User: The target is bacterial translation initiation factor IF-1.

Target sequence: MQKRDEIEIEGKVIDVLPNTLFRVEIEKSLDVPELVGRVILCHISGKMRMHYIRLLEGDRVRAEMSPKYDLDKGRITFRLK

Starting nanobody, numbered sequentially along the chain: QLQLVETGGGLVKPGGSLRLSCVVSGFTISNQFMAWVRQAPGKELEWVSTIYTGSGASYYEDSVRGRFTISTDNAKNTLYLQMSSLKPEDTAVYYCARYAYDPETGRSYFDPWGQGTQVTVSS

Backbone model:
Amino acid sequence: MQKRDEIEIEGKVIDVLPNTLFRVEIEKSLDVPELVGRVILCHISGKMRMHYIRLLEGDRVRAEMSPKYDLDKGRITFRLK
Amino acid sequence: QLQLVETGGGLVKPGGSLRLSCVVSGFTISNQFMAWVRQAPGKELEWVSTIYTGSGASYYEDSVRGRFTISTDNAKNTLYLQMSSLKPEDTAVYYCARYAYDPETGRSYFDPWGQGTQVTVSS
């Protein structure tokens, strides 16, 4: 039974945009390999914003995508090393 | 030419069941994101369910989780929505659609999608 209604991906920040937006190139998606190589527009999670997490080009991130209408957008939840 | 044809709609009493079918031509549904969306009278489109046909990973809107099941038969190039425990709130036109992705713009959108099939849940 499905526990979450979101798709998890890992990717690399390739562009830092105004208004705390980022372009992320997907490098890994466990359940949906078709996504690898896509560039999605991401915002950071509210928790990351509250902790003033800064992302730069080249940073690797974990993000969640909603399959509701927007398979070209994501929410960054974690900065990876 | 790309075409999606929904069938299986109808009038059903609350608590009843229906199975919707979406026959696809012009492209293969294999390794695609496919979706069901619906529109109730006077309301905006509402996403219902999505399946990635490569792995079978399936996703549901909260109000239908546990009652609806999305599935495919890739050999028949057909998408299904099995609906059970139907409620008057489920009354809508149901559309099947494919997610398209434009790498030049980075946008995802539904293309193509069908003409819809009416589901009416009423006493």
């Amino acid at each position: 039974m499905q526990k979450r209604d979101e798709i998890e991906i890992e990717g690399k920040v390739i562009d830092v945009l105004p208004n705390t937006l980022f372009r992320v190139e997907i490098e890994k998606s466990l359940d949906v390999p078709e996504l690898v190589g896509r560039v999605i527009l991401c915002h950071i999670s509210g928790k990351m914003r509250m902790h003033y997490i800064r992302l730069l080009e080249g940073d690797r991130v974990r993000a969640e995508m909603s399959p509701k209408y927007d398979l070209d957008k994501g929410r960054i939840t974690f900065r990876l090393k | 030419q790309l075409q999606l044809v929904e069938t299986g709609g109808g009038l059903v009493k609350p608590g009843g069941s229906l199975r919707l079918s979406c026959v696809v031509s012009g492209f293969t549904i294999s390794n695609q994101f496919m979706a069901w969306v619906r529109q109730a009278p006077g309301k905006e489109l509402e996403w219902v369910s999505t399946i990635y046909t490569g792995s079978g990973a399936s996703y549901y809107e909260d109000s239908v989780r546990g009652r609806f099941t999305i599935s495919t038969d890739n050999a028949k190039n057909t998408l299904y929505l099995q609906m059970s425990s139907l409620k008057p709130e489920d009354t809508a036109v149901y559309y099947c659609a494919r997610y398209a992705y434009d790498p030049e713009t980075g946008r995802s959108y539904f293309d193509p999608w069908g003409q819809g099939t009416q589901v009416t849940v009423s006493s």

Model: The structures and outcomes described here are computed predictions, not measurements, and real binding may differ.

User: The first trial makes p.Thr50Val and p.Gly106Val in the binder. Thr50 in CDR2 rests on the target's Pro67, and Gly106 in CDR3 grazes the target's Val39 and Asp72. What does this do to predicted affinity?

Model: It lowers it, so the starting design remains the incumbent. The variant has no reliable bound model, so contacts cannot explain the loss. Valine resembles threonine in shape but lacks its hydroxyl, and it restricts a backbone more than glycine does. Either difference could matter.

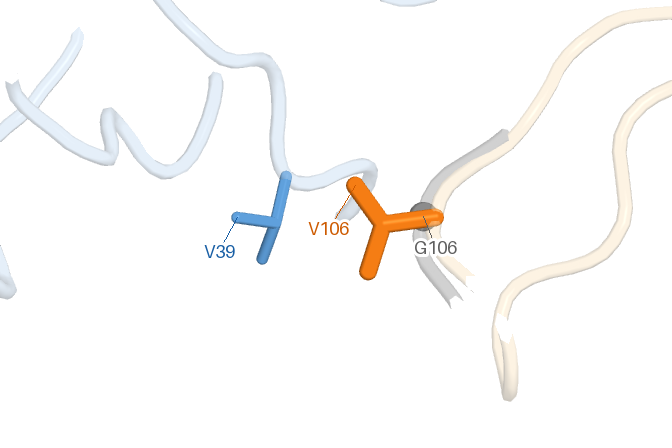
The binder edit p.Gly106Val beside target Val39, with the old side chain gray, the new one orange and target residues blue. Only one of the repeated predictions is pictured each time, with dashes for its possible hydrogen bonds; the discussion ignores those that don't recur across predictions.

User: Next come p.Thr50Leu and p.Ser58Leu in CDR2. Thr50 touches target Pro67, while Ser58 has no consistent partner. Should I expect binding to stay intact, or change?

Model: Expect a large change for the worse, leaving the incumbent in place. The binder's placement becomes uncertain. Leucine may be too bulky beside target Pro67, though the two edits cannot be separated.

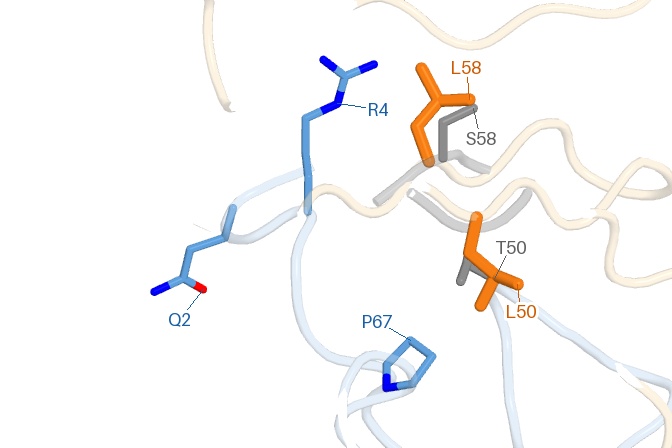
The binder edits p.Thr50Leu and p.Ser58Leu with target Gln2, Arg4 and Pro67.

User: Take p.Ser55Arg with p.Tyr101Gly. Ser55 in CDR2 hydrogen-bonds to the backbone of target Asp31. Tyr101 in CDR3 lies against target Arg38 and hydrogen-bonds to the target backbone at Val39. How does this variant compare with the incumbent?

Model: It is predicted to bind far more weakly and is dropped. No dependable complex emerges. Glycine removes both the ring and the hydroxyl of tyrosine, and arginine may be too long to reproduce serine's hydrogen bond.

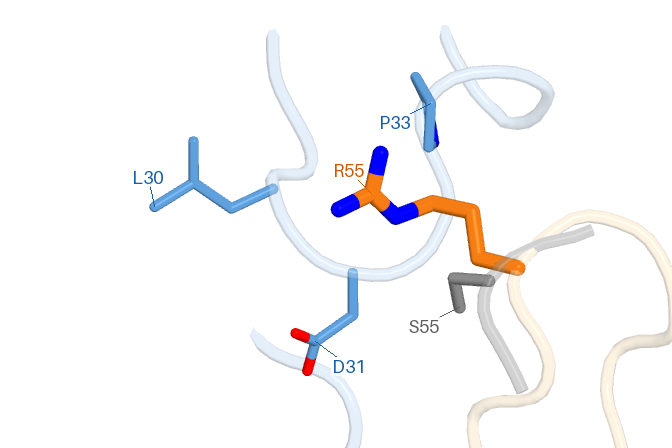
The binder edit p.Ser55Arg with target Leu30, Asp31 and Pro33.

User: Now consider p.Thr50Phe and p.Arg107Tyr. Thr50 meets target Pro67, and Arg107 in CDR3 forms a salt bridge with target Asp72, close to the target's similarly charged Lys73. Is binding preserved?

Model: No, predicted binding is greatly reduced, and the incumbent stays. The bound arrangement is unresolved, but a phenyl ring may crowd threonine's site, and tyrosine gives up the charge needed for the salt bridge.

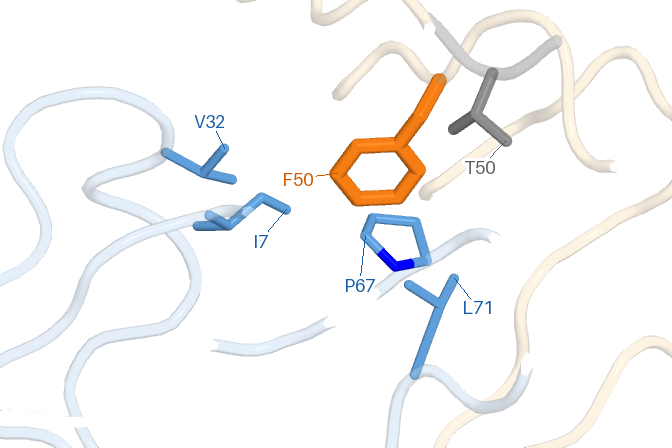
The binder edit p.Thr50Phe with target Ile7, Val32, Pro67 and Leu71.

User: Suppose someone swaps in p.Phe33Tyr and p.Phe110Leu. Phe33 in CDR1 sits among target Ile7, Val32, Leu35 and Leu71, and Phe110 in CDR3 touches target Tyr69. Is that an upgrade?

Model: No, it is a predicted downgrade and is not kept. With no trustworthy pose, the cause is a guess: tyrosine may push a polar hydroxyl into a hydrophobic patch, or leucine may replace the aromatic contact poorly.

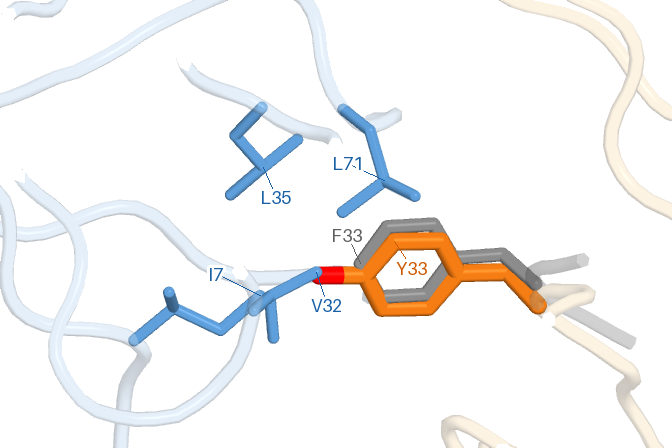
The binder edit p.Phe33Tyr with target Ile7, Val32, Leu35 and Leu71.

User: The next trial pairs p.Tyr52His with p.Ser108Arg. Tyr52 in CDR2 covers target Val32 and Glu34. Ser108 in CDR3 nestles against target Leu71 and Asp72, with a backbone hydrogen bond to the latter. What happens to affinity?

Model: Computed affinity falls sharply, so the incumbent stands. The prediction settles on no clear binding mode. Histidine offers less hydrophobic surface than tyrosine, and arginine may not fit where the small serine sits.

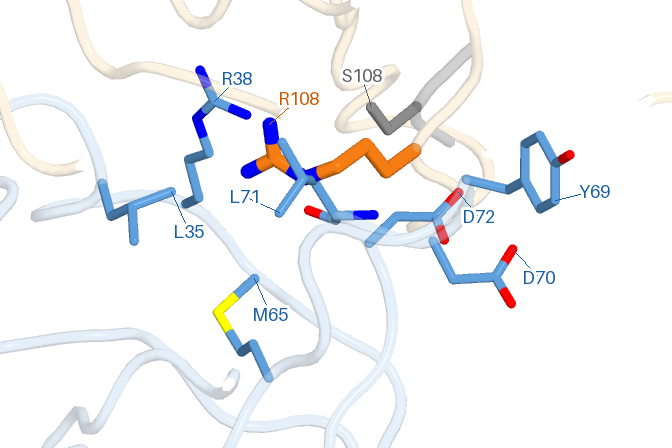
The binder edit p.Ser108Arg, overlaid on the earlier design's pose, with target residues including Leu35, Arg38, Leu71 and Asp72.

User: What about p.Pro103Lys and p.Gly106Gln in CDR3? Pro103 makes no lasting target contact, and Gly106 only brushes target Val39 and Asp72. Should I expect binding to hold, or change?

Model: Expect a change for the better, and this variant becomes the incumbent. Gln106 hydrogen-bonds to target Arg23 and leans on target Val39, while Lys103 finds no regular partner. Elsewhere, binder Phe33 trades target Ile7 for Glu34, binder Tyr52 reaches target Pro33, and binder Asp62 pairs with target Lys68. Glutamine's reach and polar tip probably help, though the proline replacement could also contribute by altering the loop.

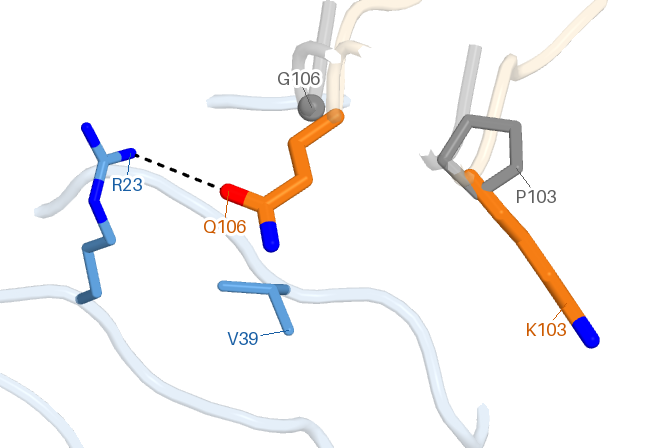
The binder edits p.Gly106Gln and p.Pro103Lys with target Arg23 and Val39.

User: Next are p.Tyr59Val and p.Arg107Asn. Tyr59 in CDR2 lies across target Asp5, Ile7 and Pro67, and in this incumbent Arg107 only skims target Asp72. Describe how the variant binds by comparison.

Model: It is modelled as binding much more weakly and is discarded. Its contacts cannot be assigned reliably. Valine is probably too short to span the surface that tyrosine covers, and asparagine removes a positive charge near target Asp72.

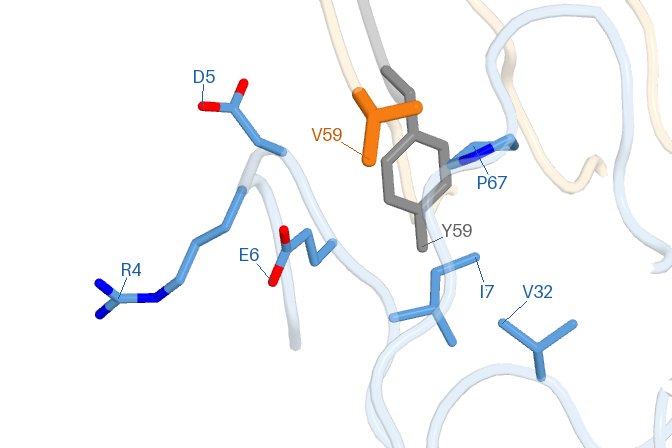
The binder edit p.Tyr59Val with target residues including Asp5, Glu6, Ile7 and Pro67.

User: Consider p.Phe33Leu with p.Gln106Glu. Phe33 now touches target Val32, Glu34, Leu35 and Leu71, while Gln106 hydrogen-bonds to target Arg23 and rests on target Val39. Is binding preserved?

Model: It is predicted to be preserved and improved, so both edits enter the incumbent. Glu106 forms a salt bridge with target Arg23 and still meets Val39. Leu33 keeps target Val32 and Leu71. Binder Asp62 loses its bridge to target Lys68, and binder Tyr99 loses its packing against target Pro67. Adding a complementary charge at the same reach plausibly helps, and leucine may suit the aliphatic patch, but neither edit is tested alone.

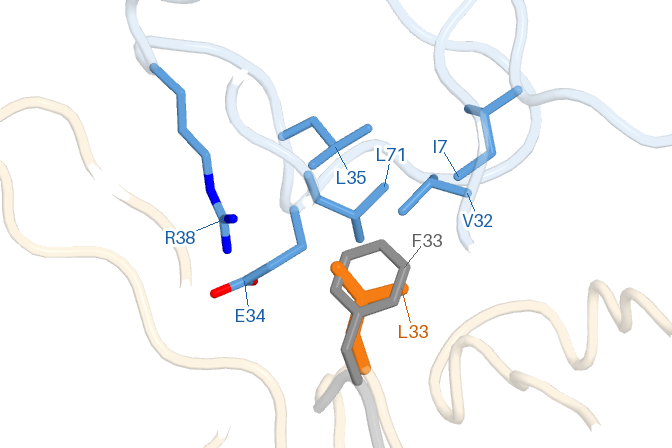
The binder edit p.Phe33Leu with target residues including Val32, Glu34, Leu35 and Leu71.

User: Suppose p.Leu33Asp and p.Tyr101Asp go in. Leu33 contacts target Val32 and Leu71, and Tyr101 engages the target's Arg38 and Val39 backbone. Would that be an upgrade?

Model: No, it is a severe predicted downgrade, and the incumbent is unchanged. There is no credible pose to inspect. Burying a charge against hydrophobic residues is usually costly, and aspartate probably cannot replace tyrosine's broad contact, even near an arginine.

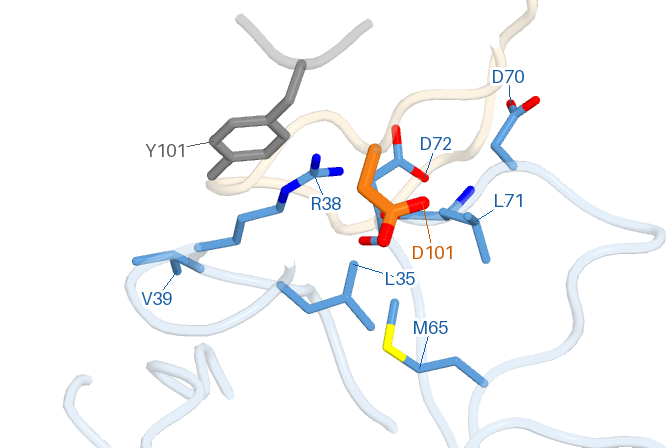
The binder edit p.Tyr101Asp, overlaid on the earlier design's pose, with target residues including Leu35, Arg38, Val39 and Asp72.

User: Now take p.Tyr99Phe and p.Glu106Asn. Tyr99 in CDR3 hydrogen-bonds to the backbone of target Pro67 and touches target Leu71. Glu106 pairs with target Arg23 and lies on target Val39. What do these edits do to affinity?

Model: They lower predicted affinity and are not carried forward. Phe99 sits against target Pro67, Asp70 and Leu71 without the hydrogen bond, and Asn106 keeps target Val39 but loses Arg23. Binder Tyr59 gains target Val32, binder Leu33 loses target Leu71, and binder Ser108 exchanges packing for another hydrogen bond with target Asp72. The lost polar links at binder positions 99 and 106 likely outweigh the gains.

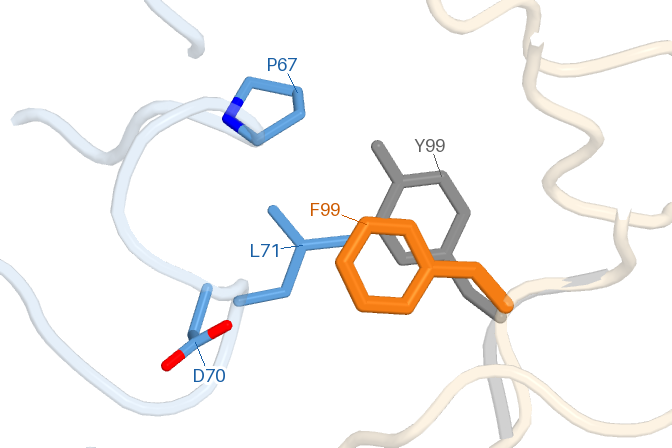
The binder edit p.Tyr99Phe with target Pro67, Asp70 and Leu71.

User: In CDR1, the next edits are p.Asn31Tyr and p.Leu33Val. Asn31 hardly reaches target Glu34, and Leu33 rests on target Val32 and Leu71. Should I expect binding to stay intact?

Model: Expect it to become much worse, so the incumbent remains. Tyr31 settles against target Glu34, but Val33 makes only glancing contacts. Binder Tyr52 shifts from target Pro33 toward Ile7 and Leu35, and binder Thr53 gains a backbone hydrogen bond to target Glu34. Target Pro67 loses its contact with binder Thr50 and its hydrogen bond from binder Tyr99. Valine may be too short, or the new tyrosine may displace the interface.

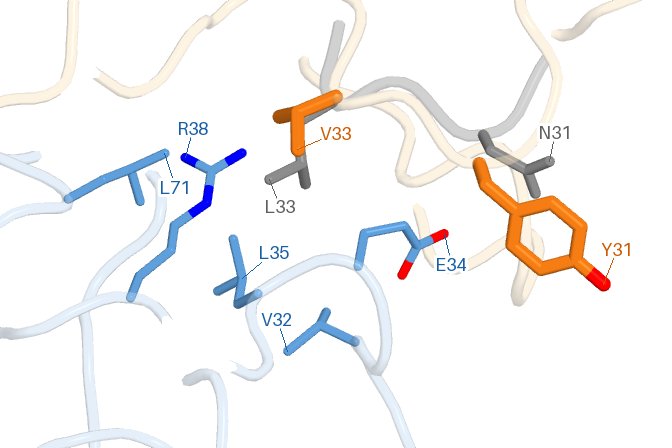
The binder edits p.Leu33Val and p.Asn31Tyr with target Val32, Glu34, Leu35, Arg38 and Leu71.

User: Then come p.Thr28Ser and p.Ser55Thr. Thr28 in CDR1 has no stable target contact, and Ser55 hydrogen-bonds to the backbone of target Asp31. How does this variant bind relative to the incumbent?

Model: It is predicted to bind more tightly and becomes the incumbent. Thr55 keeps the hydrogen bond and adds contact with target Pro33, while Ser28 remains without a partner. Threonine's extra methyl group is a plausible reason, although an indirect effect of Ser28 is possible.

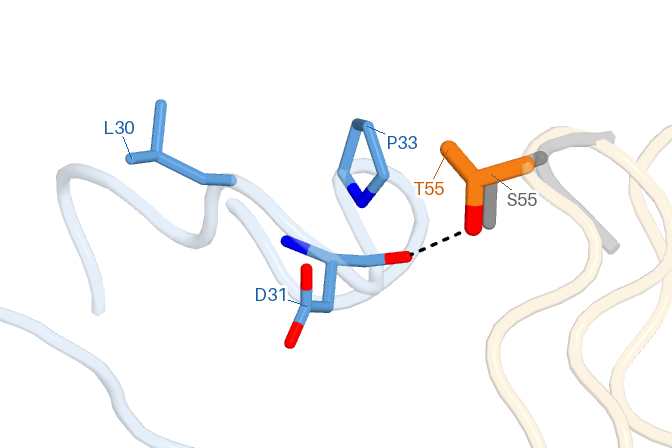
The binder edit p.Ser55Thr with target Leu30, Asp31 and Pro33.

User: Consider p.Tyr52Glu and p.Tyr101Asn. Tyr52 covers target Val32, Pro33 and Glu34, and Tyr101 holds the target's Arg38 and Val39 backbone. Is binding preserved?

Model: No, computed binding drops steeply, and neither edit is kept. The complex is too uncertain to read. Glutamate may be repelled by target Glu34, and asparagine lacks tyrosine's reach and flat surface.

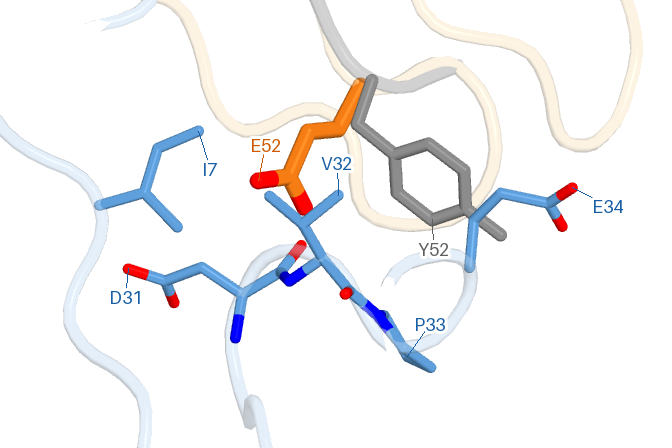
The binder edit p.Tyr52Glu, overlaid on the earlier design's pose, with target Ile7, Asp31, Val32, Pro33 and Glu34.

User: Suppose the same tyrosines, on target Val32 to Glu34 and on target Arg38 and Val39, receive p.Tyr52Trp and p.Tyr101Lys. Is that an upgrade?

Model: No, it is a large predicted downgrade, and the incumbent holds. Again no convincing arrangement appears. Tryptophan may be too large despite being aromatic, and lysine would bring a positive charge near target Arg38.

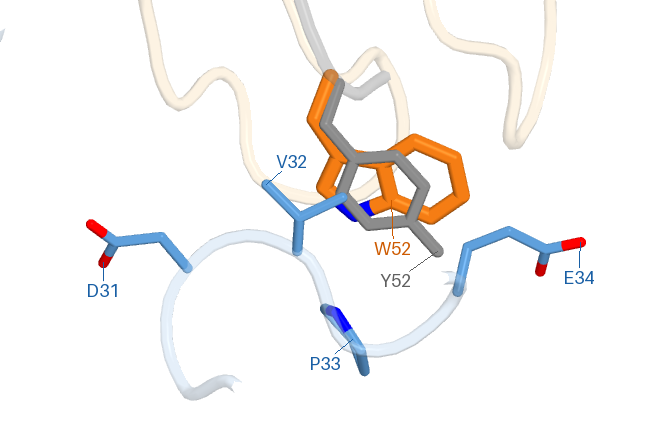
The binder edit p.Tyr52Trp with target Asp31, Val32, Pro33 and Glu34.

User: Next are p.Tyr101Glu and p.Ser108Met. Tyr101 lies on target Arg38 and bonds to the target's Val39 backbone, while Ser108 touches target Leu71 and Asp72. What does this do to affinity?

Model: It greatly lowers expected affinity, so the incumbent stays. Glu101 forms a salt bridge with target Arg38 but loses the hydrogen bond to Val39. Met108 meets target Arg38 and Leu71 and keeps the backbone bond to Asp72. Binder Arg107 gains packing against target Asp72, while binder Glu106 leaves target Val39. A salt bridge may be a poor substitute for tyrosine's ring and hydrogen bond, though methionine's bulk could also be responsible.

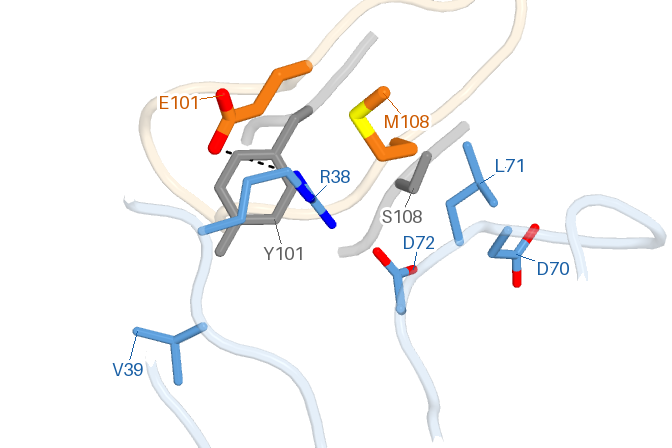
The binder edits p.Ser108Met and p.Tyr101Glu with target Arg38, Val39, Asp70, Leu71 and Asp72.

User: Take p.Tyr59Trp with p.Arg107His. Tyr59 spans target Asp5, Glu6, Ile7 and Pro67, and Arg107 bridges to target Asp72 near Lys73. Should I expect binding to stay intact, or change?

Model: Expect it to stay about the same, so the incumbent is retained. Trp59 keeps those contacts, adds target Asp31 and Val32, and hydrogen-bonds to the target's Glu6 backbone. His107 hydrogen-bonds to target Asp72, and binder Tyr60 loses its backbone bond to target Asp5. The broader ring and relief of charge repulsion may offset the lost salt bridge and backbone bond.

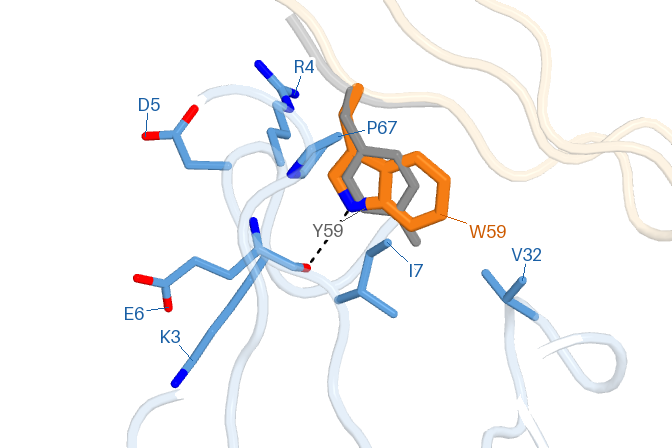
The binder edit p.Tyr59Trp with target residues including Asp5, Glu6, Ile7, Val32 and Pro67.

User: Which design is best overall, and what does this target want from a binder?

Model: The best carries p.Thr28Ser, p.Phe33Leu, p.Ser55Thr, p.Pro103Lys and p.Gly106Glu. It is predicted to bind far better than the start, with a confidently modelled interface.

Its sequence: QLQLVETGGGLVKPGGSLRLSCVVSGFSISNQLMAWVRQAPGKELEWVSTIYTGTGASYYEDSVRGRFTISTDNAKNTLYLQMSSLKPEDTAVYYCARYAYDKETERSYFDPWGQGTQVTVSS

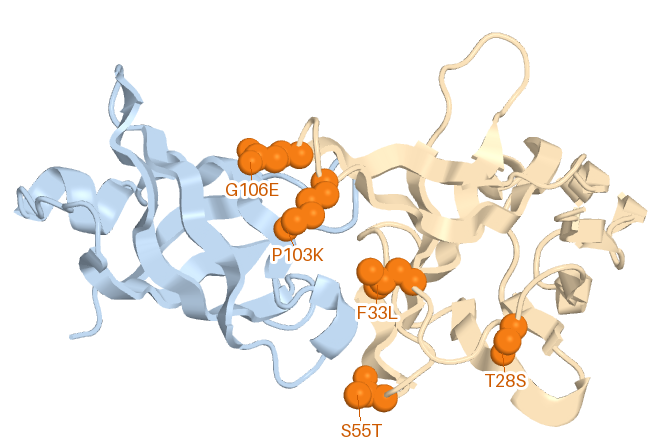
The whole final complex, with the target pale blue, the binder pale orange and side chains that differ from the start as orange spheres.

The predictions favor a close hydrophobic fit over target Val32, Pro33, Pro67 and Leu71. The binder supplies it with a medium-sized Leu33, a small Thr50, and the rings of Trp47 and Tyr52. Binder position 59 appears to suit a large aromatic, either tyrosine or tryptophan.

They also favor hydroxyl-bearing side chains that pack while bonding to the target's backbone: binder Thr55, Tyr99 and Tyr101 reach target Asp31, Pro67 and Val39, respectively. A small binder Ser108 fits beside target Leu71 and Asp72. Around these, binder Glu106, Glu61, Arg65 and Arg107 pair with target Arg23, Lys68, Asp5 and Asp72, in that order, although His107 is tolerated alongside Trp59.

The predictions disfavor binder variants with hydrophobic replacements for Thr50, with valine, aspartate or tyrosine at 33, with long side chains at 108, or with Tyr52 or Tyr101 replaced. Every trial changes two residues, so these preferences for single positions remain inferences.